The target is a 4Fe-4S Mo/W bis-MGD-type domain-containing protein. Its site combines a helical face with neighbouring strands and a loop, and the binder is an antibody Fv.

Target sequence: MKEMICILCPMGCHLNIDIENDYKVTGNSCPKGAVYGKEELIAPKRVVTSIVRVSGGIHHMVPVKTDKPIPKELIFQCMELLKDIKIQSPQKIGAVVLNNILGTDANIVLTRDI

Starting Fv: VH: EVQLVQSGAEVKKPGESLKISCKGSGYTFTSAYIAWVRQMPGKGLEWMGMINPDDGIIRYSPSFQGQVTISADKSITTAYLQWSSLKASDTAMYYCARLKYLRDRISLYWGQGTLVTVSS VL: DIVMTQTPLSSPVTLGQPASISCRSSQSGVSVPLGKFLSWLQQRPGQPPRLLIYKASKRDSGVPDRFSGSGAGTDFTLKISRVEAEDVGVYYCMQHIQTPITFGGGTKVEIK

Structure prediction before any mutation:
Amino acid sequence: MKEMICILCPMGCHLNIDIENDYKVTGNSCPKGAVYGKEELIAPKRVVTSIVRVSGGIHHMVPVKTDKPIPKELIFQCMELLKDIKIQSPQKIGAVVLNNILGTDANIVLTRDI
Amino acid sequence: EVQLVQSGAEVKKPGESLKISCKGSGYTFTSAYIAWVRQMPGKGLEWMGMINPDDGIIRYSPSFQGQVTISADKSITTAYLQWSSLKASDTAMYYCARLKYLRDRISLYWGQGTLVTVSS
Amino acid sequence: DIVMTQTPLSSPVTLGQPASISCRSSQSGVSVPLGKFLSWLQQRPGQPPRLLIYKASKRDSGVPDRFSGSGAGTDFTLKISRVEAEDVGVYYCMQHIQTPITFGGGTKVEIK
């Protein structure tokens, strides 16, 4: 049995997931909580935050993030592709550095002006 | 063993519609993307777009946006590429490919191709 | 879009001699580094493409060790140490770090 909190609504249901019984979920107040519990264990996703290099300005680095969560197994590859990125100032917060990385729905975006 | 089996060759006239298929087997269909790739006679490879069969989200190449429709039916593990009105310039070989990103590699399997010939 | 520039377009080679194929990535006015997210495909005559090299330098299952890949960032090389008759075909580099996925223009390897 695994435990987690459902974050789909303010209820904050305390979920119990039976991995050995096809990821059966209990403790949810609605059907969406059952789907959430199963998917989080089978296909966990995370927002990635990092920094990339900047040229042509005062600052040499800028923080970036994925604008949507990506599969946890792709985090390493995401960090690797960011190591060599260098962007030219000036740029605005939210500017897209890479589109739909690694086959995902996520873009890499700036989290501040440079 | 991952296999992608495409529908057979097509001979069509300009203006006709067409839907070609790509059936996947030997893997969980919703765990990987299905991409469509065009190869015009004597030319290189062009990525047309891909679908995630799990959520139905499609990414088109800008060159093909509005020109074709990509879809999938996960109940029969099949992806589709379709045209509402074919042009002679659509004459090409069309491949489907299963694309999966893994932690330490990419996994890529190709269908056998579907030759589409469009002529008057 | 990331543009993949491949050279040469054609590489006629005497049997048993080496072949070398270059691939470079760029985006309009900017070089886009791929890290090691570069793959090589082989397409033999009349066949679909097949994955040859992934992660710039790793051979896919069943690929002979005469094939080697190198490079990182924006410049990549595929080498065939001794070309055999079965190596005839067109070779493509492919980037898959973002969409649209893009290919090099291809290099035809043939026996002269």
């Amino acid at each position: 049995m695994k435990e987690m909190i459902c974050i789909l609504c303010p209820m904050g249901c305390h979920l119990n997931i039976d991995i050995e019984n096809d990821y059966k979920v209990t403790g949810n107040s609605c059907p969406k909580g059952a789907v959430y519990g199963k998917e989080e264990l089978i296909a966990p996703k995370r927002v990635v935050t990092s920094i990339v290099r900047v040229s042509g300005g005062i600052h040499h680095m800028v923080p970036v993030k994925t604008d949507k969560p990506i599969p946890k197994e792709l985090i390493f590859q995401c960090m690797e592709l960011l190591k060599d990125i260098k962007i030219q100032s000036p740029q605005k917060i939210g500017a897209v550095v890479l589109n739909n990385i690694l086959g995902t729905d996520a873009n890499i975006v700036l989290t501040r002006d440079i | 063993e991952v296999q992608l089996v495409q529908s057979g060759a097509e001979v069509k006239k300009p203006g006709e519609s067409l839907k070609i298929s790509c059936k996947g087997s030997g893997y969980t269909f919703t765990s990987a993307y299905i991409a469509w790739v065009r190869q015009m006679p004597g030319k290189g490879l062009e990525w047309m777009g891909m679908i995630n069969p799990d959520d139905g989200i499609i990414r088109y190449s800008p060159s093909f946006q509005g020109q074709v429709t990509i879809s999938a039916d996960k109940s029969i593990t099949t992806a589709y590429l379709q045209w509402s009105s074919l042009k002679a310039s659509d004459t090409a070989m069309y491949y489907c490919a299963r694309l999966k990103y893994l932690r330490d590699r990419i996994s890529l399997y190709w269908g056998q191709g579907t030759l589409v010939t469009v002529s008057s | 879009d990331i543009v993949m520039t491949q050279t040469p377009l054609s590489s006629p080679v005497t049997l048993g001699q080496p072949a070398s194929i270059s691939c470079r990535s760029s985006q309009s006015g900017v070089s886009v580094p791929l890290g090691k997210f570069l793959s090589w495909l082989q397409q033999r005559p009349g066949q679909p493409p097949r994955l040859l090299i992934y992660k710039a330098s790793k051979r896919d299952s069943g690929v002979p060790d005469r094939f080697s890949g190198s490079g990182a960032g924006t410049d990549f090389t595929l080498k065939i140490s001794r070309v055999e008759a079965e190596d005839v075909g067109v070779y493509y580099c492919m980037q898959h770090i973002q969409t649209p996925i893009t290919f090099g223009g291809g290099t035809k390897v043939e026996i002269k």

All structures and binding effects described here come from prediction, and none has been measured. Binder residues carry H: or L: for the heavy or light chain, while target residues have no prefix. Numbering runs sequentially along each chain rather than following an antibody scheme.

In the starting model, H:Tyr33, CDR-H2 and CDR-L3 gather around the target stretch from Asn99 to Asp105. CDR-H3 meets the helical residues Leu74, Phe76 and Gln77, and CDR-L1 reaches Leu81, Asp84 and Leu98. Each trial makes one change to the template, meaning the best design so far.

## Trial 1: H:Leu102Ser

H:Leu102Ser, in CDR-H3, ranks level with the template and is not kept. Both residues hydrogen-bond to Gln77 through their backbone, which probably explains why the leucine side chain is dispensable. Elsewhere, L:Lys55 gains a salt bridge to Glu80, while L:Ile97 loses its backbone bond to target Leu102.

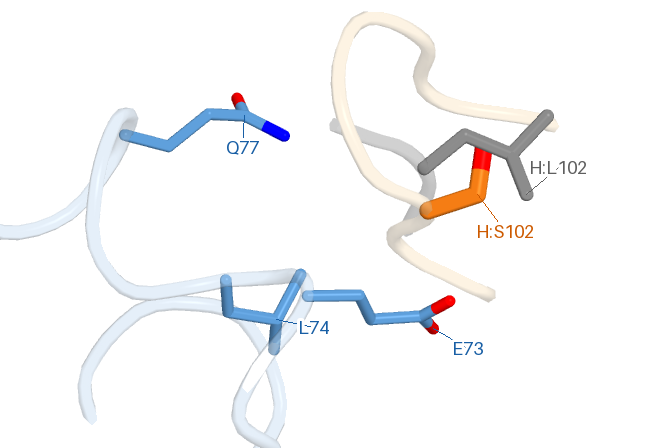
H:Leu102Ser beside Glu73, Leu74 and Gln77, with the old side chain gray, the new one orange and target residues blue. Here and below, any dashes link polar atoms that lie close in one sampled model; the text counts only contacts that most of the models share.

## Trial 2: L:Pro33Ile

L:Pro33Ile, in CDR-L1, scores about the same, so proline stays. Proline touches only Asp84, whereas isoleucine also reaches Leu81 and Ile85. The pose shifts, and L:Lys36 gains a salt bridge to Asp84 as H:Arg59 loses one to Asp105. The gains and losses may simply cancel.

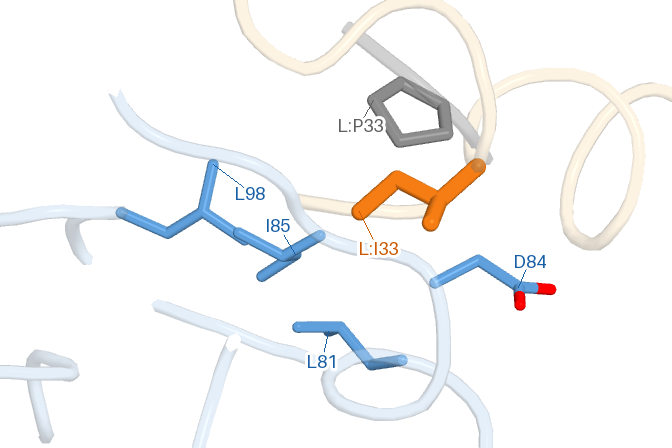
L:Pro33Ile with Leu81, Asp84, Ile85 and Leu98.

## Trial 3: H:Tyr101Glu

H:Tyr101Glu scores far below the template. This CDR-H3 tyrosine lies against target Leu74, Leu102 and Gly103, and the glutamate variant cannot be placed reliably. A likely reason is that a carboxylate is costly to bury beside leucines and cannot replace the ring's broad packing surface.

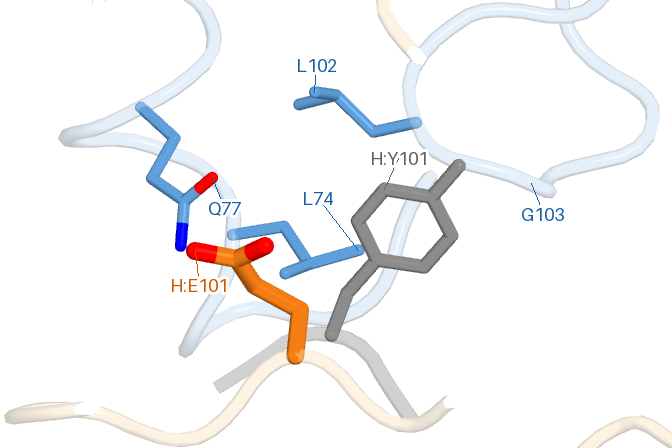
H:Tyr101Glu laid onto the earlier pose, with target Leu74, Gln77, Leu102 and Gly103.

## Trial 4: L:Thr99Leu

L:Thr99Leu, in CDR-L3, roughly ties with the template and is set aside. Leucine keeps the backbone bond to Asn99 and still rests against Asn100, but loses threonine's hydrogen bond to that residue. The hydroxyl therefore seems to add little.

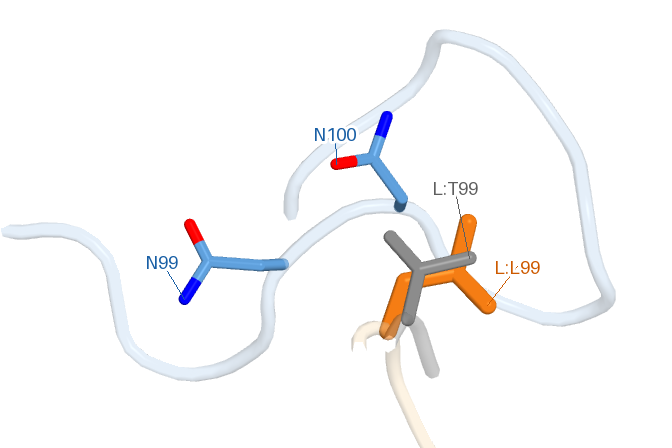
L:Thr99Leu next to Asn99 and Asn100.

## Trial 5: H:Asp54Gly

H:Asp54Gly, in CDR-H2, outperforms the template in silico and replaces it. Neither residue contacts the target steadily, but neighbouring H:Asp55 no longer sits close to the like-charged Asp105. H:Tyr33 also moves its hydrogen bond from the backbone of Gly103 to that of target Leu102, and H:Tyr101 reaches Gln77. The benefit looks indirect, perhaps through reduced repulsion between acidic groups.

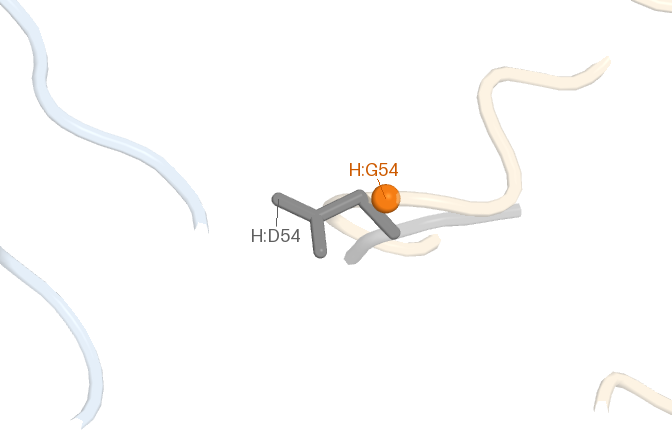
H:Asp54Gly, with the old binder laid onto the new pose and no target residue near enough to draw.

## Trial 6: L:Val32Thr

L:Val32Thr ranks higher and is carried forward. In the current template, valine has no steady partner, while the similarly sized but more polar threonine rests on Leu98. More of CDR-L1 engages too: L:Val30 meets Ile87, and L:Ser31 forms a backbone-to-backbone hydrogen bond with Lys86. Better seating along this target strand plausibly outweighs the lost bond from L:Gln98 to Asn99.

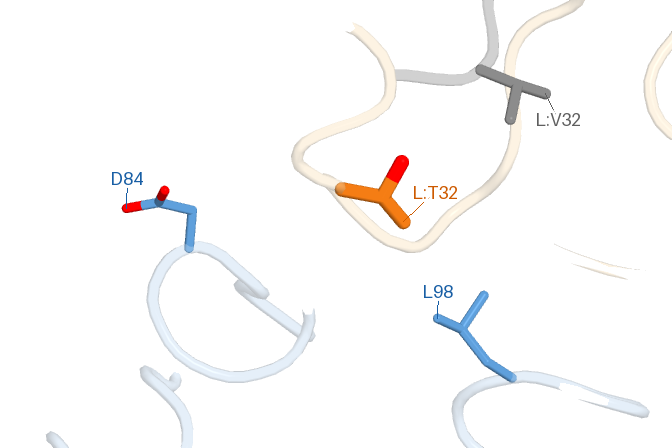
L:Val32Thr near Asp84 and Leu98, with the old binder laid onto the new pose.

## Trial 7: H:Arg103Tyr

With H:Arg103Tyr in CDR-H3, the design ranks far lower. Arginine lies against Phe76, but tyrosine finds no lasting contact. The pose shifts, and CDR-L1 lets go of Lys86 and Ile87. A rigid ring may be unable to meet Phe76 as the long, flexible arginine does.

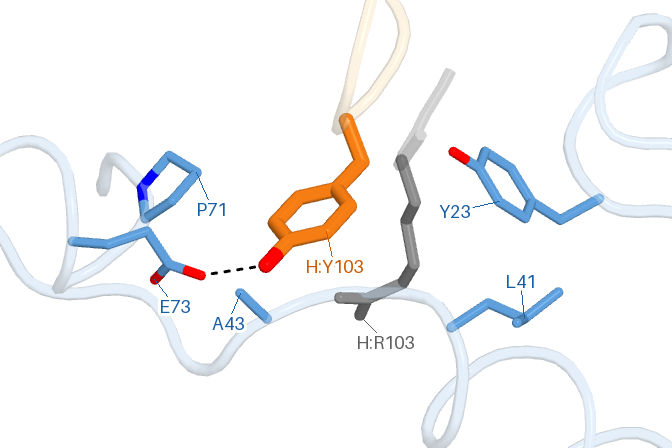
H:Arg103Tyr with Tyr23, Leu41, Ala43, Pro71 and Glu73, the old binder laid onto the new pose.

## Trial 8: H:Arg105Ser

H:Arg105Ser, also in CDR-H3, underperforms in silico. Arginine only grazes Gln77, and serine actually adds a backbone hydrogen bond to it. However, the CDR-L1 contacts with Lys86 and Ile87 disappear, which may cost more than this bond and several new light-chain contacts return.

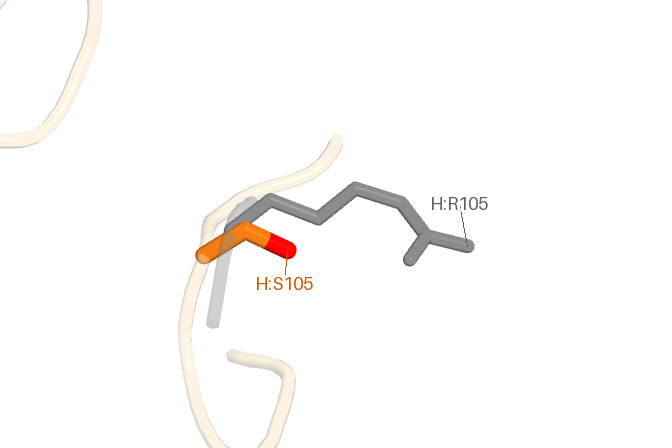
H:Arg105Ser, with no target residue close enough to show.

## Trial 9: L:Gly29Thr

L:Gly29Thr ranks far below the template. This CDR-L1 glycine just brushes Lys86 and Gln88, and the variant gives no dependable pose to inspect. Glycine permits tight turns and close approaches, so a branched side chain might distort the loop or crowd its surroundings.

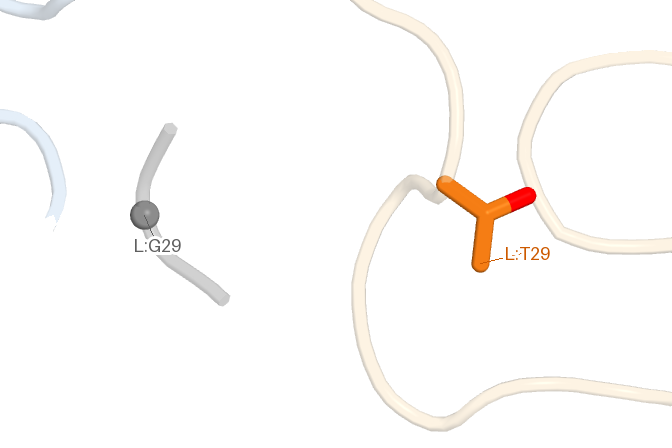
L:Gly29Thr laid onto the earlier pose, with no target residue in drawing range.

## Trial 10: H:Arg103Trp

H:Arg103Trp underperforms in silico by a wide margin. Arginine rests on Phe76 in the template, whereas the tryptophan variant has no trustworthy placement. Together with the tyrosine result, this suggests that a large aromatic is a poor substitute here, even opposite a phenylalanine.

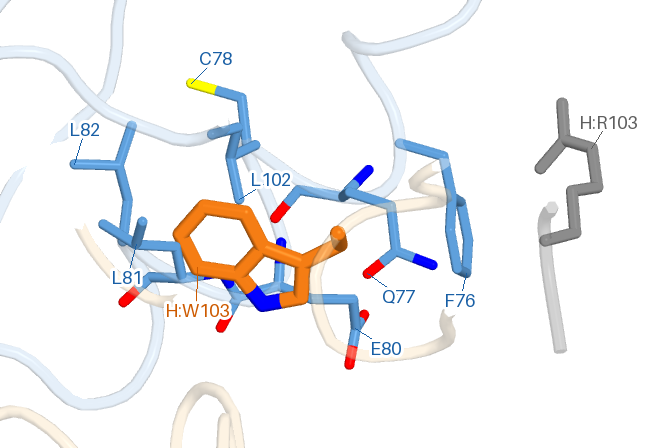
H:Arg103Trp laid onto the earlier pose, with target residues including Phe76, Gln77, Glu80 and Leu81.

## Trial 11: L:Ser31Leu

L:Ser31Leu, in CDR-L1, scores far below the template. Serine sits against Lys86 and pairs with its backbone, while leucine holds no steady contact. Its neighbours L:Val30 and L:Thr32 also lose Ile87 and Leu98. Leucine has the same backbone groups, so its bulk or missing hydroxyl probably alters how the loop lies.

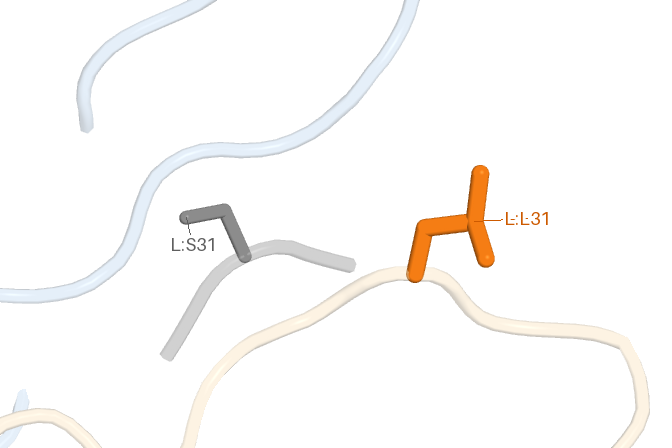
L:Ser31Leu, with the old binder laid onto the new pose and no target residue nearby.

## Trial 12: H:Ile57Leu

H:Ile57Leu, in CDR-H2, scores above the template and takes its place. Isoleucine touches Asp105, and leucine covers both Thr104 and Asp105. Moving the branch one carbon outward seems to fit this loop better. Elsewhere, L:Ile97 takes over from L:Thr32 against Leu98, and H:Arg59 stops packing against Asn100.

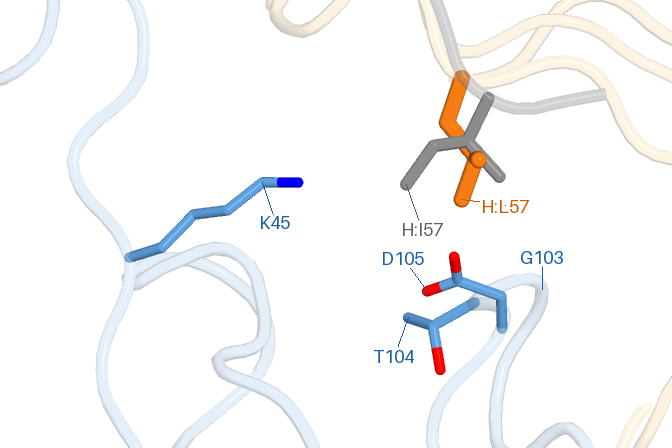
H:Ile57Leu with Lys45, Gly103, Thr104 and Asp105.

## Trial 13: H:Arg105Tyr

H:Arg105Tyr ranks lower. Arginine's glancing contact with Gln77 gives way to no steady contact, and the rest of the interface is unchanged. Both replacements tried here thus score below arginine, although the contacts do not explain this one.

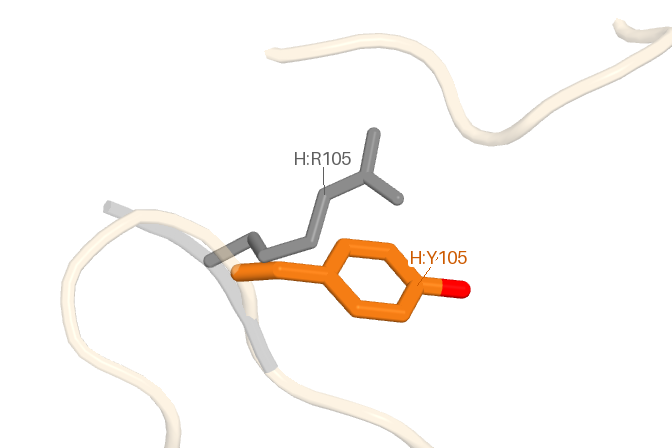
H:Arg105Tyr, with no target residue near enough to draw.

## Trial 14: H:Gly54Ala

H:Gly54Ala scores on a par with the template, which keeps glycine. Both residues skim Ile42 and Ala43, and H:Tyr33 adds packing against target Leu102. Since a methyl group is tolerated, the earlier gain here probably owes more to removing aspartate than to glycine's flexibility.

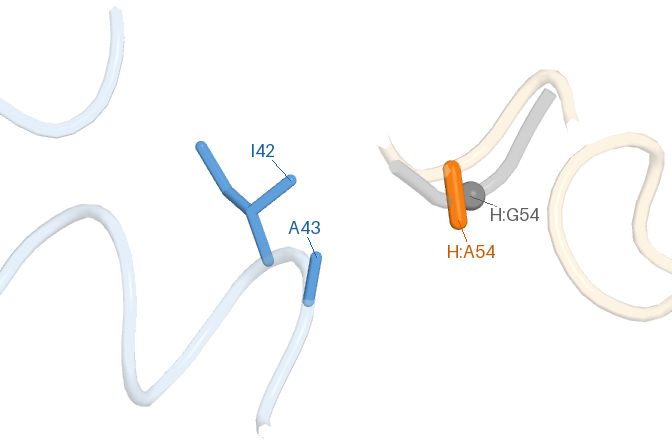
H:Gly54Ala beside Ile42 and Ala43.

## Trial 15: L:Ser31Leu

L:Ser31Leu, now made on the template carrying H:Leu57, ranks lower. Leucine again forfeits serine's backbone bond and packing with Lys86. L:Val30 leaves Ile87, and L:Pro33 leaves Leu81 and Asp84. The drop is smaller than before, but again points to an unseated CDR-L1.

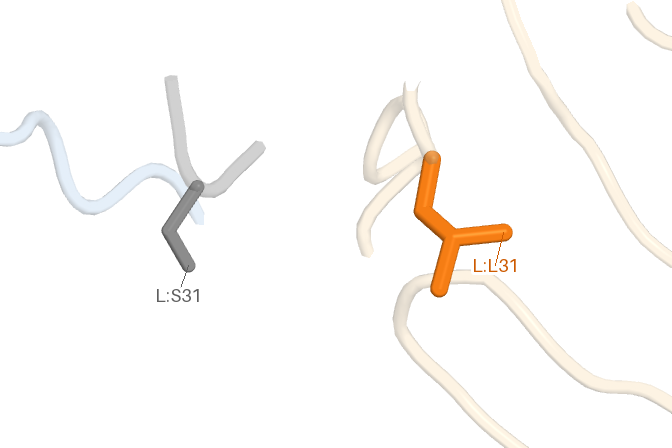
L:Ser31Leu, with the old binder overlaid on the new pose and no target residue within range.

## Trial 16: L:Lys36Arg

L:Lys36Arg, in CDR-L1, underperforms the template in silico. Both side chains form salt bridges with Glu80 and Asp84. Arginine leans on Glu80 but lacks lysine's hydrogen bond to its backbone, and L:Val30 loses Ile87. With charge preserved, the difference likely lies in how lysine's compact amino group fits.

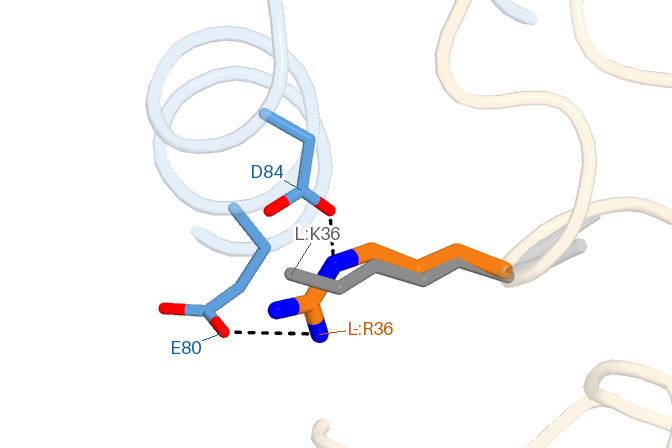
L:Lys36Arg with Glu80 and Asp84.

## Trial 17: L:Phe37Ser

L:Phe37Ser scores below the template. This CDR-L1 ring spans target Gln77, Leu81 and Leu102, whereas serine scarcely reaches Leu81. The backbone bond from L:Ser31 to Lys86 also goes. New hydrogen bonds appear elsewhere, but apparently cannot make up for the lost nonpolar packing.

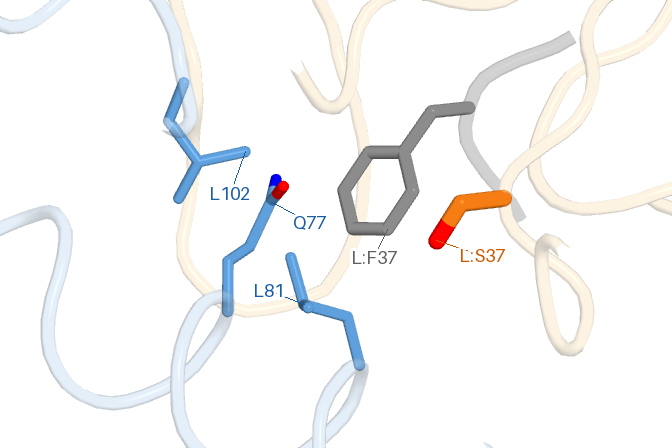
L:Phe37Ser with target Gln77, Leu81 and Leu102.

## The final design

The best design is the template from trial 12, carrying H:Asp54Gly, H:Ile57Leu and L:Val32Thr. It ranks far higher than the start, and its interface is predicted with moderate confidence.

Final Fv: VH: EVQLVQSGAEVKKPGESLKISCKGSGYTFTSAYIAWVRQMPGKGLEWMGMINPGDGLIRYSPSFQGQVTISADKSITTAYLQWSSLKASDTAMYYCARLKYLRDRISLYWGQGTLVTVSS VL: DIVMTQTPLSSPVTLGQPASISCRSSQSGVSTPLGKFLSWLQQRPGQPPRLLIYKASKRDSGVPDRFSGSGAGTDFTLKISRVEAEDVGVYYCMQHIQTPITFGGGTKVEIK

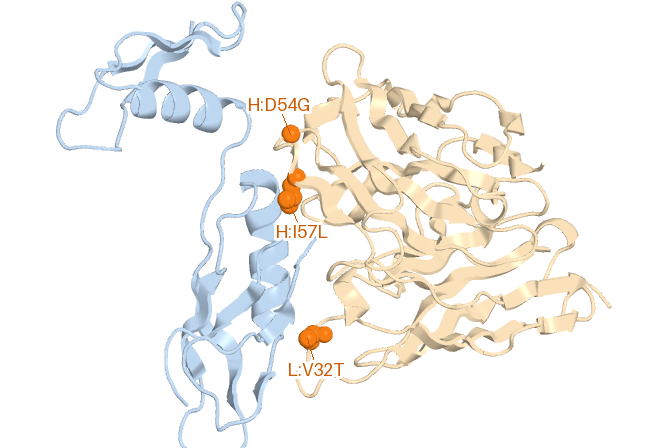
The whole final complex, with the target pale blue, the binder pale orange and side chains that differ from the start as orange spheres.

## What this target wants

The predictions favor aromatic rings at H:101 and L:37 over the nonpolar patch formed by target Leu74, Leu81 and Leu102. Along the helical face, they favor H:Arg103 against Phe76 and L:Lys36 paired with Glu80 and Asp84. Arginine is also preferred at H:105, for unclear reasons.

At the strand carrying Lys86 and Ile87, the models prefer a closely seated CDR-L1, with glycine at L:29, serine at L:31 and threonine at L:32. In CDR-H2, they favor leucine at H:57 against Thr104 and Asp105, and a small, uncharged residue at H:54. Positions H:102, L:33 and L:99 each tolerate the one alternative tried.

For predicted binding, the changes most worth avoiding are an acid at H:101, large aromatics at H:103, and bulkier side chains at L:29 or L:31. Shrinking L:Phe37 to serine, replacing H:Arg105 with serine or tyrosine, and even exchanging L:Lys36 for arginine carry smaller but clear computed penalties.